# Substitutions in a nanobody against Clostridium dihydroorotate dehydrogenase

Target, Clostridium dihydroorotate dehydrogenase (possibly a single domain): MRVLIIGGDNLESILCKLHEKGFNNIEHISGRDGWNKKTNMLVKSQKVDLVIVLVDFINHCVVKNTKERLKKSNIRAIFSKRSWVHLESHLNNFCAVRNA

Starting nanobody, numbered sequentially along the chain: QVQLVESGGGSVQAGGSLRLSCAASGVTFPPVVMGWFRQAPGKQREFVAAITKRNLTPYYADSVKGRFTITRDNAKNTMYLQMDSLKPEDTAVYYCNAYQRDSSGNLQQYWGQGTQVTVSS

A model of the two together, with the target as the first chain:
């Protein structure tokens, strides 16, 4: 499973906790420049299975544009605060739907 | 140019020990996250252990907790994996891994070429 994280600073524990849950292929983009060529390449060309958008430090307009682009790309996305408690809840729901 | 070079692999009998090293160059040490992954023949690459730049508390896969210890030596730009109580199931190619920010603030992931560990019964 390939995961793209957009946004967030101080990702050390989130990366390690994602690895512990079995998410081994993780890419990251800061999101400060919005949806760019690298974002498009990762999402469309490399068949990202899940996008996680960490909204705490991203401009609201960038978040809105990112949501619209992900919806048009028909890719599963989680929009969450950087807190592991919030992110884990979203990940549990994602895994349950995928298995069901 | 970032380079990660593993060493210390080899063959050992079950119950034995090995210590892997990963020397890093071309990156500000320590990287944001360093760790170890492994891949057995015919299986997907799996997480083993990681250590963070700011936090000395390491992370381990359940299958290795209590047997493996990850450490870091900043003076030598080197990360280590001490592997004790080795089992045949630990047989794999072990890869060093690191995350470091580029100039755009993106975390880039880097891999070593791998070192073979073989544990015979």
């Amino acid at each position: 499973m390939r995961v793209l994280i957009i946004g967030g600073d101080n990702l050390e524990s989130i990366l390690c906790k994602l690895h512990e849950k079995g998410f081994n292929n993780i890419e990251h983009i800061s999101g400060r420049d919005g949806w760019n060529k690298k974002t498009n390449m990762l999402v469309k060309s490399q068949k990202v299975d899940l996008v996680i958008v960490l909204v705490d430090f991203i401009n609201h307009c960038v978040v809105k544009n990112t949501k619209e682009r992900l919806k048009k790309s028909n890719i599963r996305a989680i929009f969450s605060k950087r807190s592991w408690v919030h992110l884990e809840s979203h990940l549990n729901n994602f895994c349950a739907v995928r298995n069901a | 140019q970032v380079q990660l070079v593993e060493s210390g692999g080899g063959s050992v009998q079950a119950g034995g020990s090995l210590r892997l090293s990963c020397a890093a160059s071309g990156v500000t040490f320590p990287p944001v996250v360093m760790g170890w992954f492994r891949q057995a023949p015919g299986k997907q690459r799996e997480f083993v252990a990681a250590i963070t730049k700011r936090n000395l508390t390491p992370y381990y896969a359940d299958s290795v907790k209590g047997r493996f210890t990850i450490t870091r030596d900043n003076a030598k730009n080197t990360m280590y994996l001490q592997m004790d109580s080795l089992k045949p199931e630990d047989t794999a190619v072990y890869y060093c891994n690191a995350y470091q920010r580029d100039s755009s603030g993106n975390l880039q992931q880097y891999w070593g070429q791998g070192t073979q560990v073989t544990v015979s019964s």

All structures and binding effects here are computed estimates, and none has been tested experimentally.

## p.Tyr99His

Problem: How does p.Tyr99His in the nanobody's CDR3 affect binding?

Solution: Predicted binding is improved. Like tyrosine, histidine packs against target Leu15 and hydrogen-bonds to His19, but it trades packing on His19 for Ile26. Binder Val33 also reaches target Leu15. The smaller polar ring may fit better between helix and strand. This mutant becomes the parent.

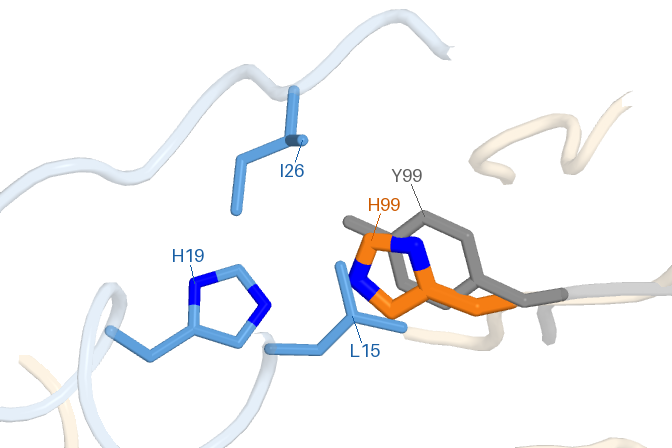
p.Tyr99His beside target Leu15, His19 and Ile26, with the old side chain gray, the new one orange and target residues blue. Dashes in these pictures mark polar contacts in a single prediction; a bond that most other predictions lack is treated as absent in the text.

## p.Thr52Glu

Problem: What does p.Thr52Glu do in CDR2?

Solution: Predicted binding is unchanged. Glutamate loses threonine's hydrogen bond to target Glu12 but packs against both Glu12 and Ser13, which may compensate. The parent stays.

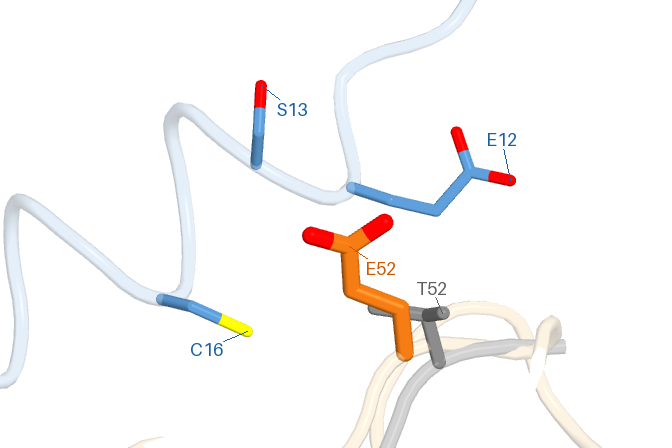
p.Thr52Glu with target Glu12, Ser13 and Cys16.

## p.Thr52Asn, p.Tyr59Arg and p.Asn106Arg

Problem: What follows from p.Thr52Asn and p.Tyr59Arg around CDR2, with p.Asn106Arg in CDR3?

Solution: The mutant is expected to reduce affinity and is dropped. Binder Asn52 only grazes target Glu12, where threonine bonded. Binder Arg59 and Arg106 form salt bridges with target Glu20 and Glu27, but approach Lys17 and Lys38, respectively. Charge repulsion may offset the bridges, though no substitution is isolated.

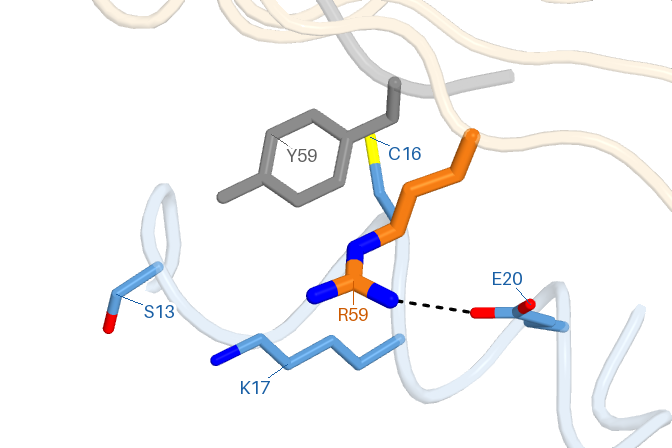
p.Tyr59Arg with target Ser13, Cys16, Lys17 and Glu20.

## p.Tyr59Gln, p.His99Phe and p.Leu107Asn

Problem: How do p.Tyr59Gln and the CDR3 substitutions p.His99Phe and p.Leu107Asn fare together?

Solution: They give a predicted loss, so the parent stays. Binder Gln59 keeps target Cys16 but lets go of Lys17 and Glu20. Binder Phe99 cannot hydrogen-bond to target His19. Binder Asn107 adds hydrogen bonds to target Asp9 and His28 but leaves Leu11. Any of these losses could contribute.

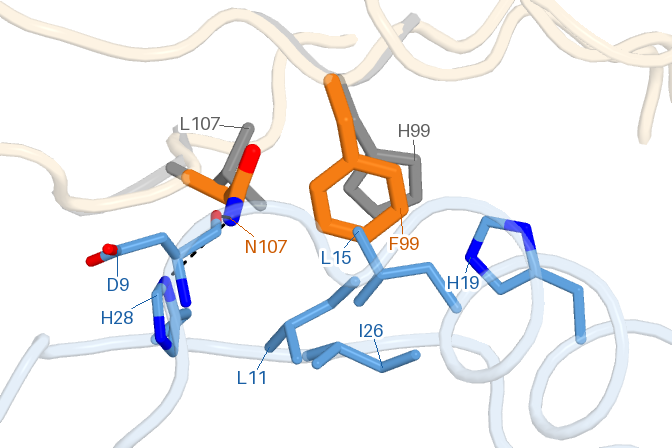
p.Leu107Asn and p.His99Phe with target Asp9, Leu11, Leu15, His19, Ile26 and His28.

## p.Asp102Val

Problem: What is the effect of p.Asp102Val in CDR3?

Solution: It is expected to enhance affinity. Aspartate only brushes target Lys38 and valine has no lasting contact, so the benefit may be indirect. Elsewhere, binder Ala50 meets target Cys16 and the binder's Lys53 backbone bonds to target Glu12. This mutant is the new parent.

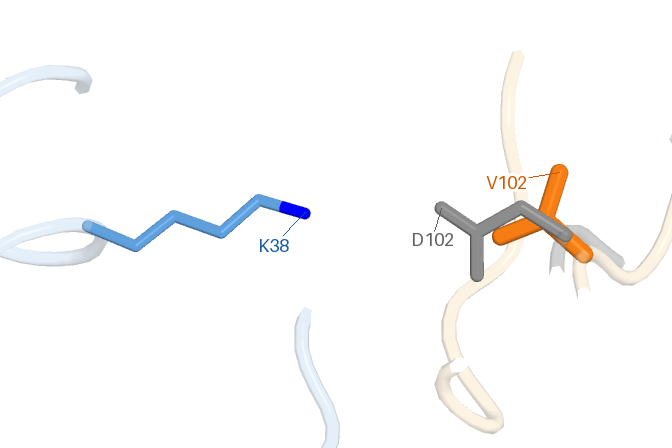
p.Asp102Val with target Lys38.

## p.Thr52His

Problem: What happens with p.Thr52His in CDR2?

Solution: Predicted binding is sharply reduced. Histidine adds packing on target Ser13, and binder Arg54 gains a salt bridge with target Glu12. However, binder residues 53 and 54 lose their backbone bonds to that glutamate. A rigid ring may displace the loop where flexible glutamate was tolerated. Threonine stays.

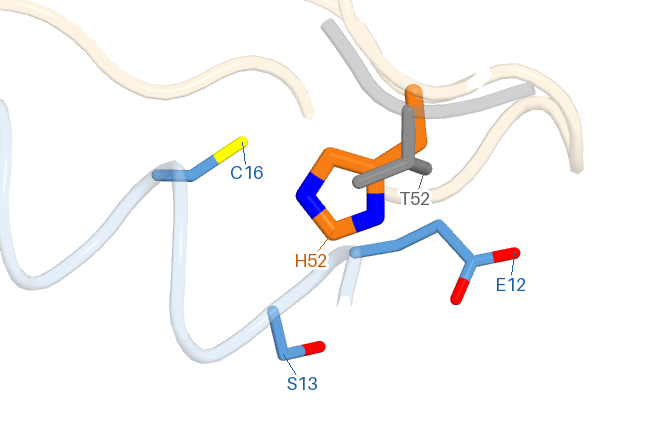
p.Thr52His with target Glu12, Ser13 and Cys16.

## p.Leu107Ile

Problem: Does the isomer swap p.Leu107Ile matter in CDR3?

Solution: Predicted binding holds level. Isoleucine preserves the packing on target Leu11 and His28 and the backbone bond to His28, while adding Leu15. Either hydrophobic shape seems to fit, and leucine is retained.

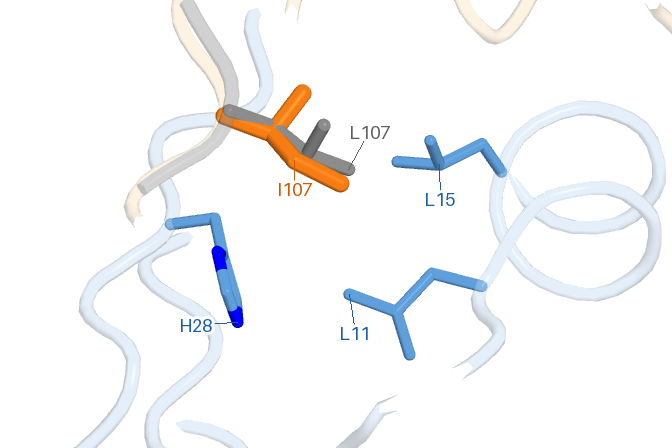
p.Leu107Ile with target Leu11, Leu15 and His28.

## p.Tyr59Trp, p.Asn97Gln and p.Leu107Ser

Problem: What comes of combining p.Tyr59Trp with p.Asn97Gln and p.Leu107Ser in CDR3?

Solution: The combination is expected to hurt and is discarded. Binder Trp59 keeps tyrosine's partners, and Gln97 gains a hydrogen bond to target His19. Binder Ser107 bonds to target His28 but abandons leucine's packing there and on Leu11. That lost hydrophobic contact is a plausible but unisolated cause.

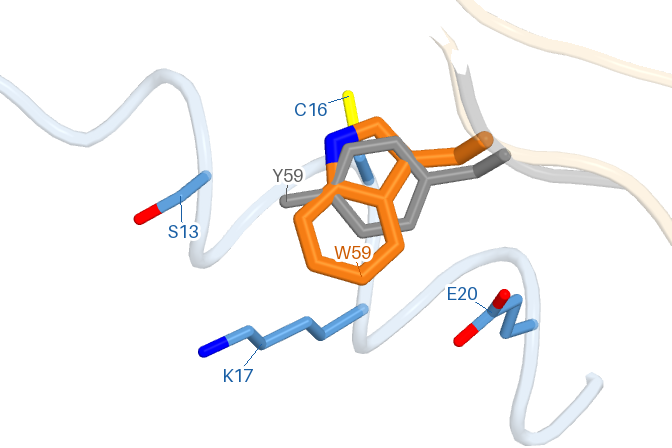
p.Tyr59Trp with target Ser13, Cys16, Lys17 and Glu20.

## p.Asn106Asp

Problem: What does the negative charge of p.Asn106Asp do in CDR3?

Solution: Predicted binding is unchanged. The similarly shaped aspartate still packs on target Ile29 and bonds to the Ser30 backbone, but loses His28 and forms no salt bridge. The parent stays.

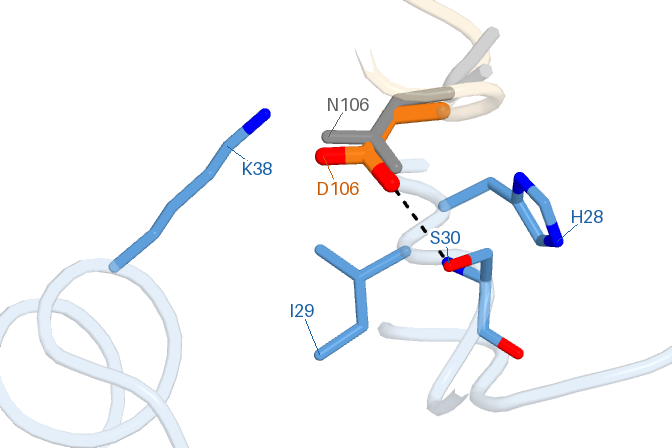
p.Asn106Asp with target His28, Ile29, Ser30 and Lys38.

## p.Gly105Arg

Problem: How does p.Gly105Arg in CDR3 compare with the parent?

Solution: No appreciable change is predicted. Glycine scarcely meets target His28, whereas arginine packs on Ser30 and pairs with Asp33. Exposed salt bridges often give little net benefit, which may apply here. Glycine remains.

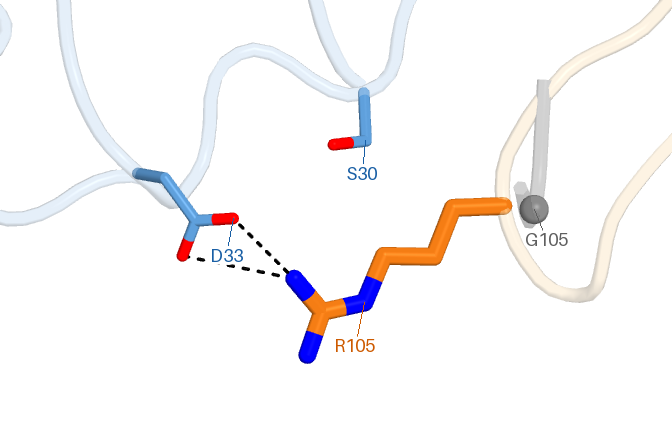
p.Gly105Arg with target Ser30 and Asp33.

## p.Arg54Thr, p.Asn106Asp and p.Gln108His

Problem: What results from p.Arg54Thr in CDR2 with p.Asn106Asp and p.Gln108His in CDR3?

Solution: The result is a predicted gain. Binder Thr54 trades a hydrogen bond to target Asn10 for an additional one to Glu12. Binder Asp106 now pairs with target Lys38. Binder His108 packs on and bonds to target Glu27, where glutamine had no stable contact. CDR3 also adds backbone bonds to target His28. Credit cannot be divided, although p.Asn106Asp alone was neutral. All three enter the parent.

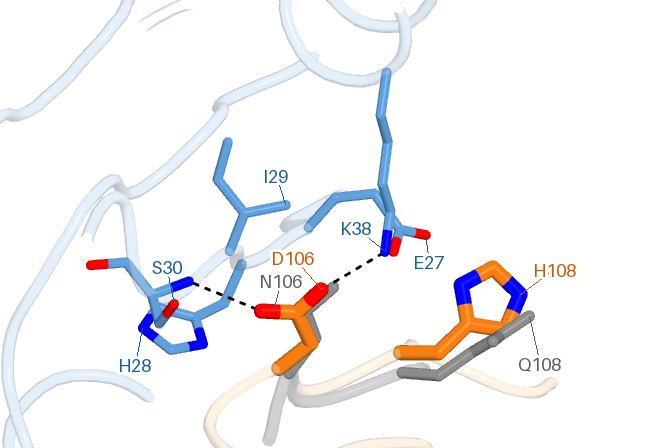
p.Asn106Asp and p.Gln108His with target Glu27, His28, Ile29, Ser30 and Lys38.

## p.Tyr59Met, p.Ser104Asp and p.His108Ser

Problem: How does p.Tyr59Met behave alongside p.Ser104Asp and p.His108Ser in CDR3?

Solution: Predicted binding stays about the same. Binder Met59 covers target Cys16, Lys17 and Glu20 as tyrosine does, and Asp104 remains peripheral. Binder Ser108 largely loses target Glu27, suggesting that contact is dispensable in this combination. The parent is kept.

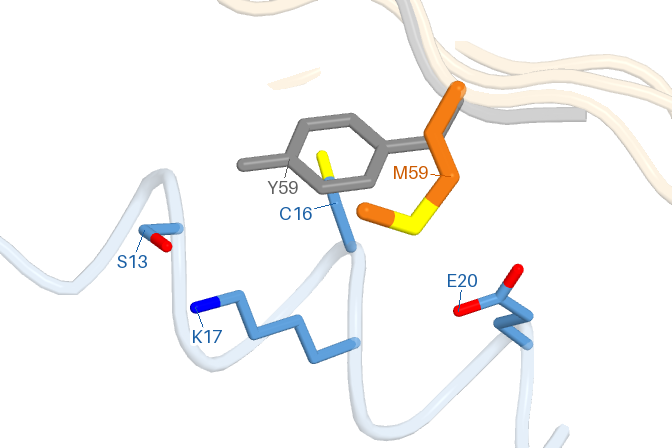
p.Tyr59Met with target Ser13, Cys16, Lys17 and Glu20.

## p.Val33Met

Problem: What does a longer side chain, p.Val33Met, do in CDR1?

Solution: It is expected to reduce affinity. Valine nestles against target Glu12, Leu15 and Cys16, while methionine keeps only Cys16 and extends to His19. The compact, branched shape probably suits this helix better, and valine stays.

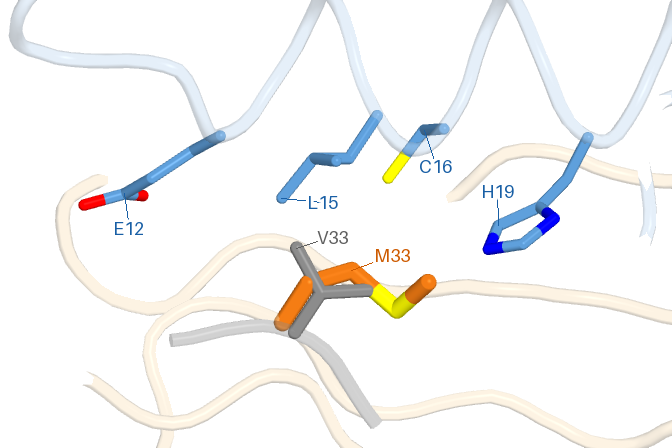
p.Val33Met with target Glu12, Leu15, Cys16 and His19.

## p.Gln109Arg

Problem: What is the consequence of p.Gln109Arg in CDR3?

Solution: Predicted binding is reduced. Glutamine hydrogen-bonds to the target backbone at Asn24 and Ile26. Arginine gives up the Ile26 bond for one to Asn25 and a salt bridge with Glu27, while binder His99 loses its bond to target His19. The new charge pair apparently cannot repay these losses. Glutamine stays.

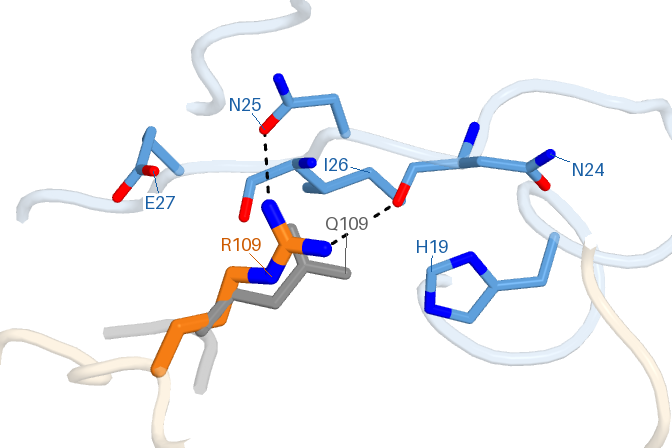
p.Gln109Arg with target His19, Asn24, Asn25, Ile26 and Glu27.

## p.His99Tyr

Problem: What happens when p.His99Tyr restores the original CDR3 residue?

Solution: The reversion brings a predicted loss. Tyrosine still bonds to target His19 but leaves Ile26, and binder Gly105 and Leu107 each lose a backbone bond to target His28. The larger ring may push CDR3 off the strand. Histidine is kept.

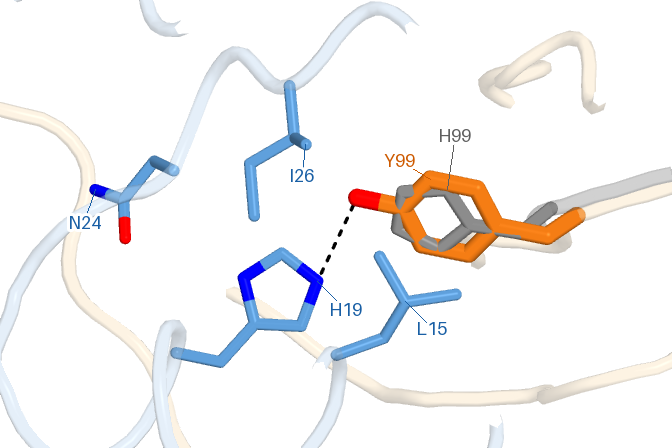
p.His99Tyr with target Leu15, His19, Asn24 and Ile26.

## p.Asn97Phe

Problem: Does p.Asn97Phe at the base of CDR3 alter binding?

Solution: Predicted binding is essentially unchanged. Phenylalanine packs against target His19, which asparagine hardly reaches. Binder Phe37 and Phe47 already cover that residue, so another ring may add little. The parent stays.

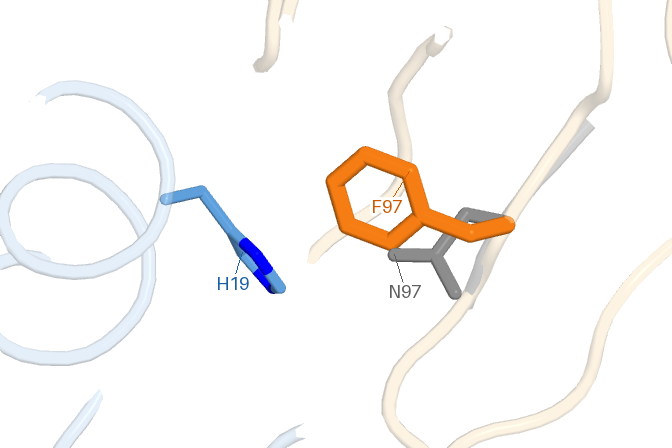
p.Asn97Phe with target His19.

## p.Gly105Arg in the current parent

Problem: How does p.Gly105Arg fare with Asp106 and His108 beside it?

Solution: Neither gain nor loss is predicted. Arginine keeps glycine's backbone bond to target His28 and adds packing on Ser30, but lies near the like-charged Arg32. These effects may cancel, and glycine remains.

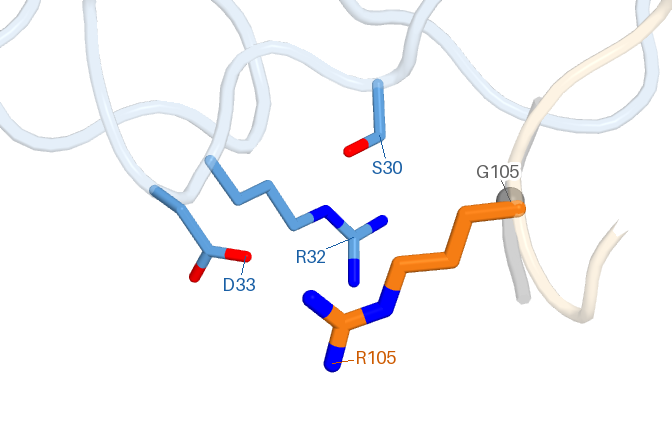
p.Gly105Arg with target Ser30, Arg32 and Asp33.

## p.Ser104Asn

Problem: What does p.Ser104Asn do in CDR3?

Solution: Predicted binding is unaffected. Serine skims target Ser30 and Arg32, and asparagine only Ser30, so this position probably contributes little. Serine is retained.

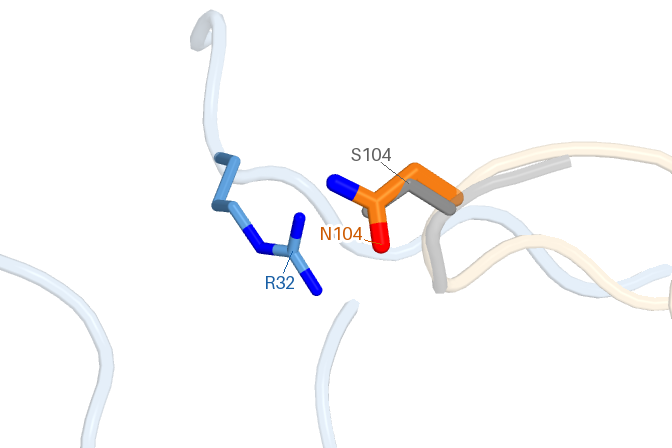
p.Ser104Asn with target Arg32.

## p.Gln109His

Problem: How does p.Gln109His in CDR3 affect binding?

Solution: The predicted loss is large. Histidine keeps the bond to the target's Ile26 backbone and gains Glu27, but loses Asn24 and Asn25. Two CDR3 backbone bonds to target His28 also disappear. Like arginine, it holds only one of glutamine's two backbone anchors, which may loosen the loop. The parent stays.

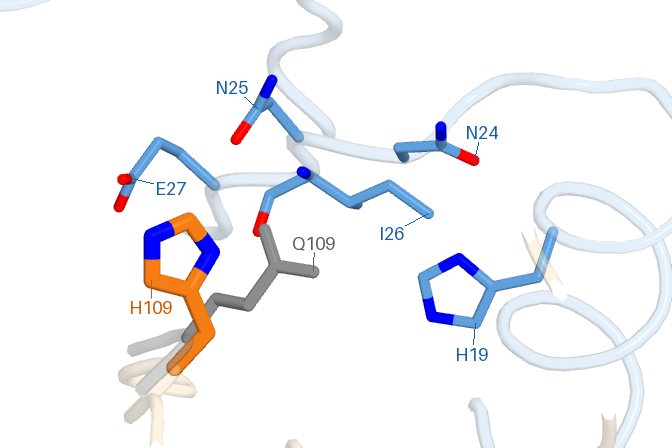
p.Gln109His with target His19, Asn24, Asn25, Ile26 and Glu27.

## What the target wants from a binder

The best design carries p.Arg54Thr, p.Tyr99His, p.Asp102Val, p.Asn106Asp and p.Gln108His. Its predicted binding is greatly improved over the start, and its interface is modeled with confidence.

Final sequence: QVQLVESGGGSVQAGGSLRLSCAASGVTFPPVVMGWFRQAPGKQREFVAAITKTNLTPYYADSVKGRFTITRDNAKNTMYLQMDSLKPEDTAVYYCNAHQRVSSGDLHQYWGQGTQVTVSS

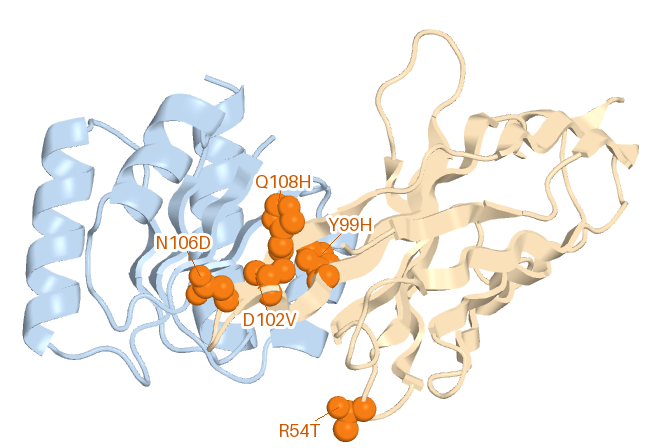
The final complex, with the target pale blue, the binder pale orange and side chains differing from the start as orange spheres.

Along the target helix from Glu12 to Glu20, the predictions favor compact binder residues at Val33 and Thr52, a CDR2 backbone able to bond to target Glu12, and broad packing at binder position 59. Framework Phe37 and Phe47 cover target His19, although neither was varied.

Along the target stretch from Asn24 to Ser30, they favor CDR3 backbone bonds to His28, supported by binder His99, a hydrophobic Leu or Ile at 107, and Gln109 with both its anchors. Binder Val102 is preferred to aspartate despite making no lasting contact, while Thr54, Asp106 and His108 are supported only as a group.

The predictions argue against histidine at binder position 52, methionine at 33, tyrosine at 99, arginine or histidine at 109 and, less certainly, polar residues at 107. Above all, they disfavor trading backbone hydrogen bonds or snug packing for a new salt bridge.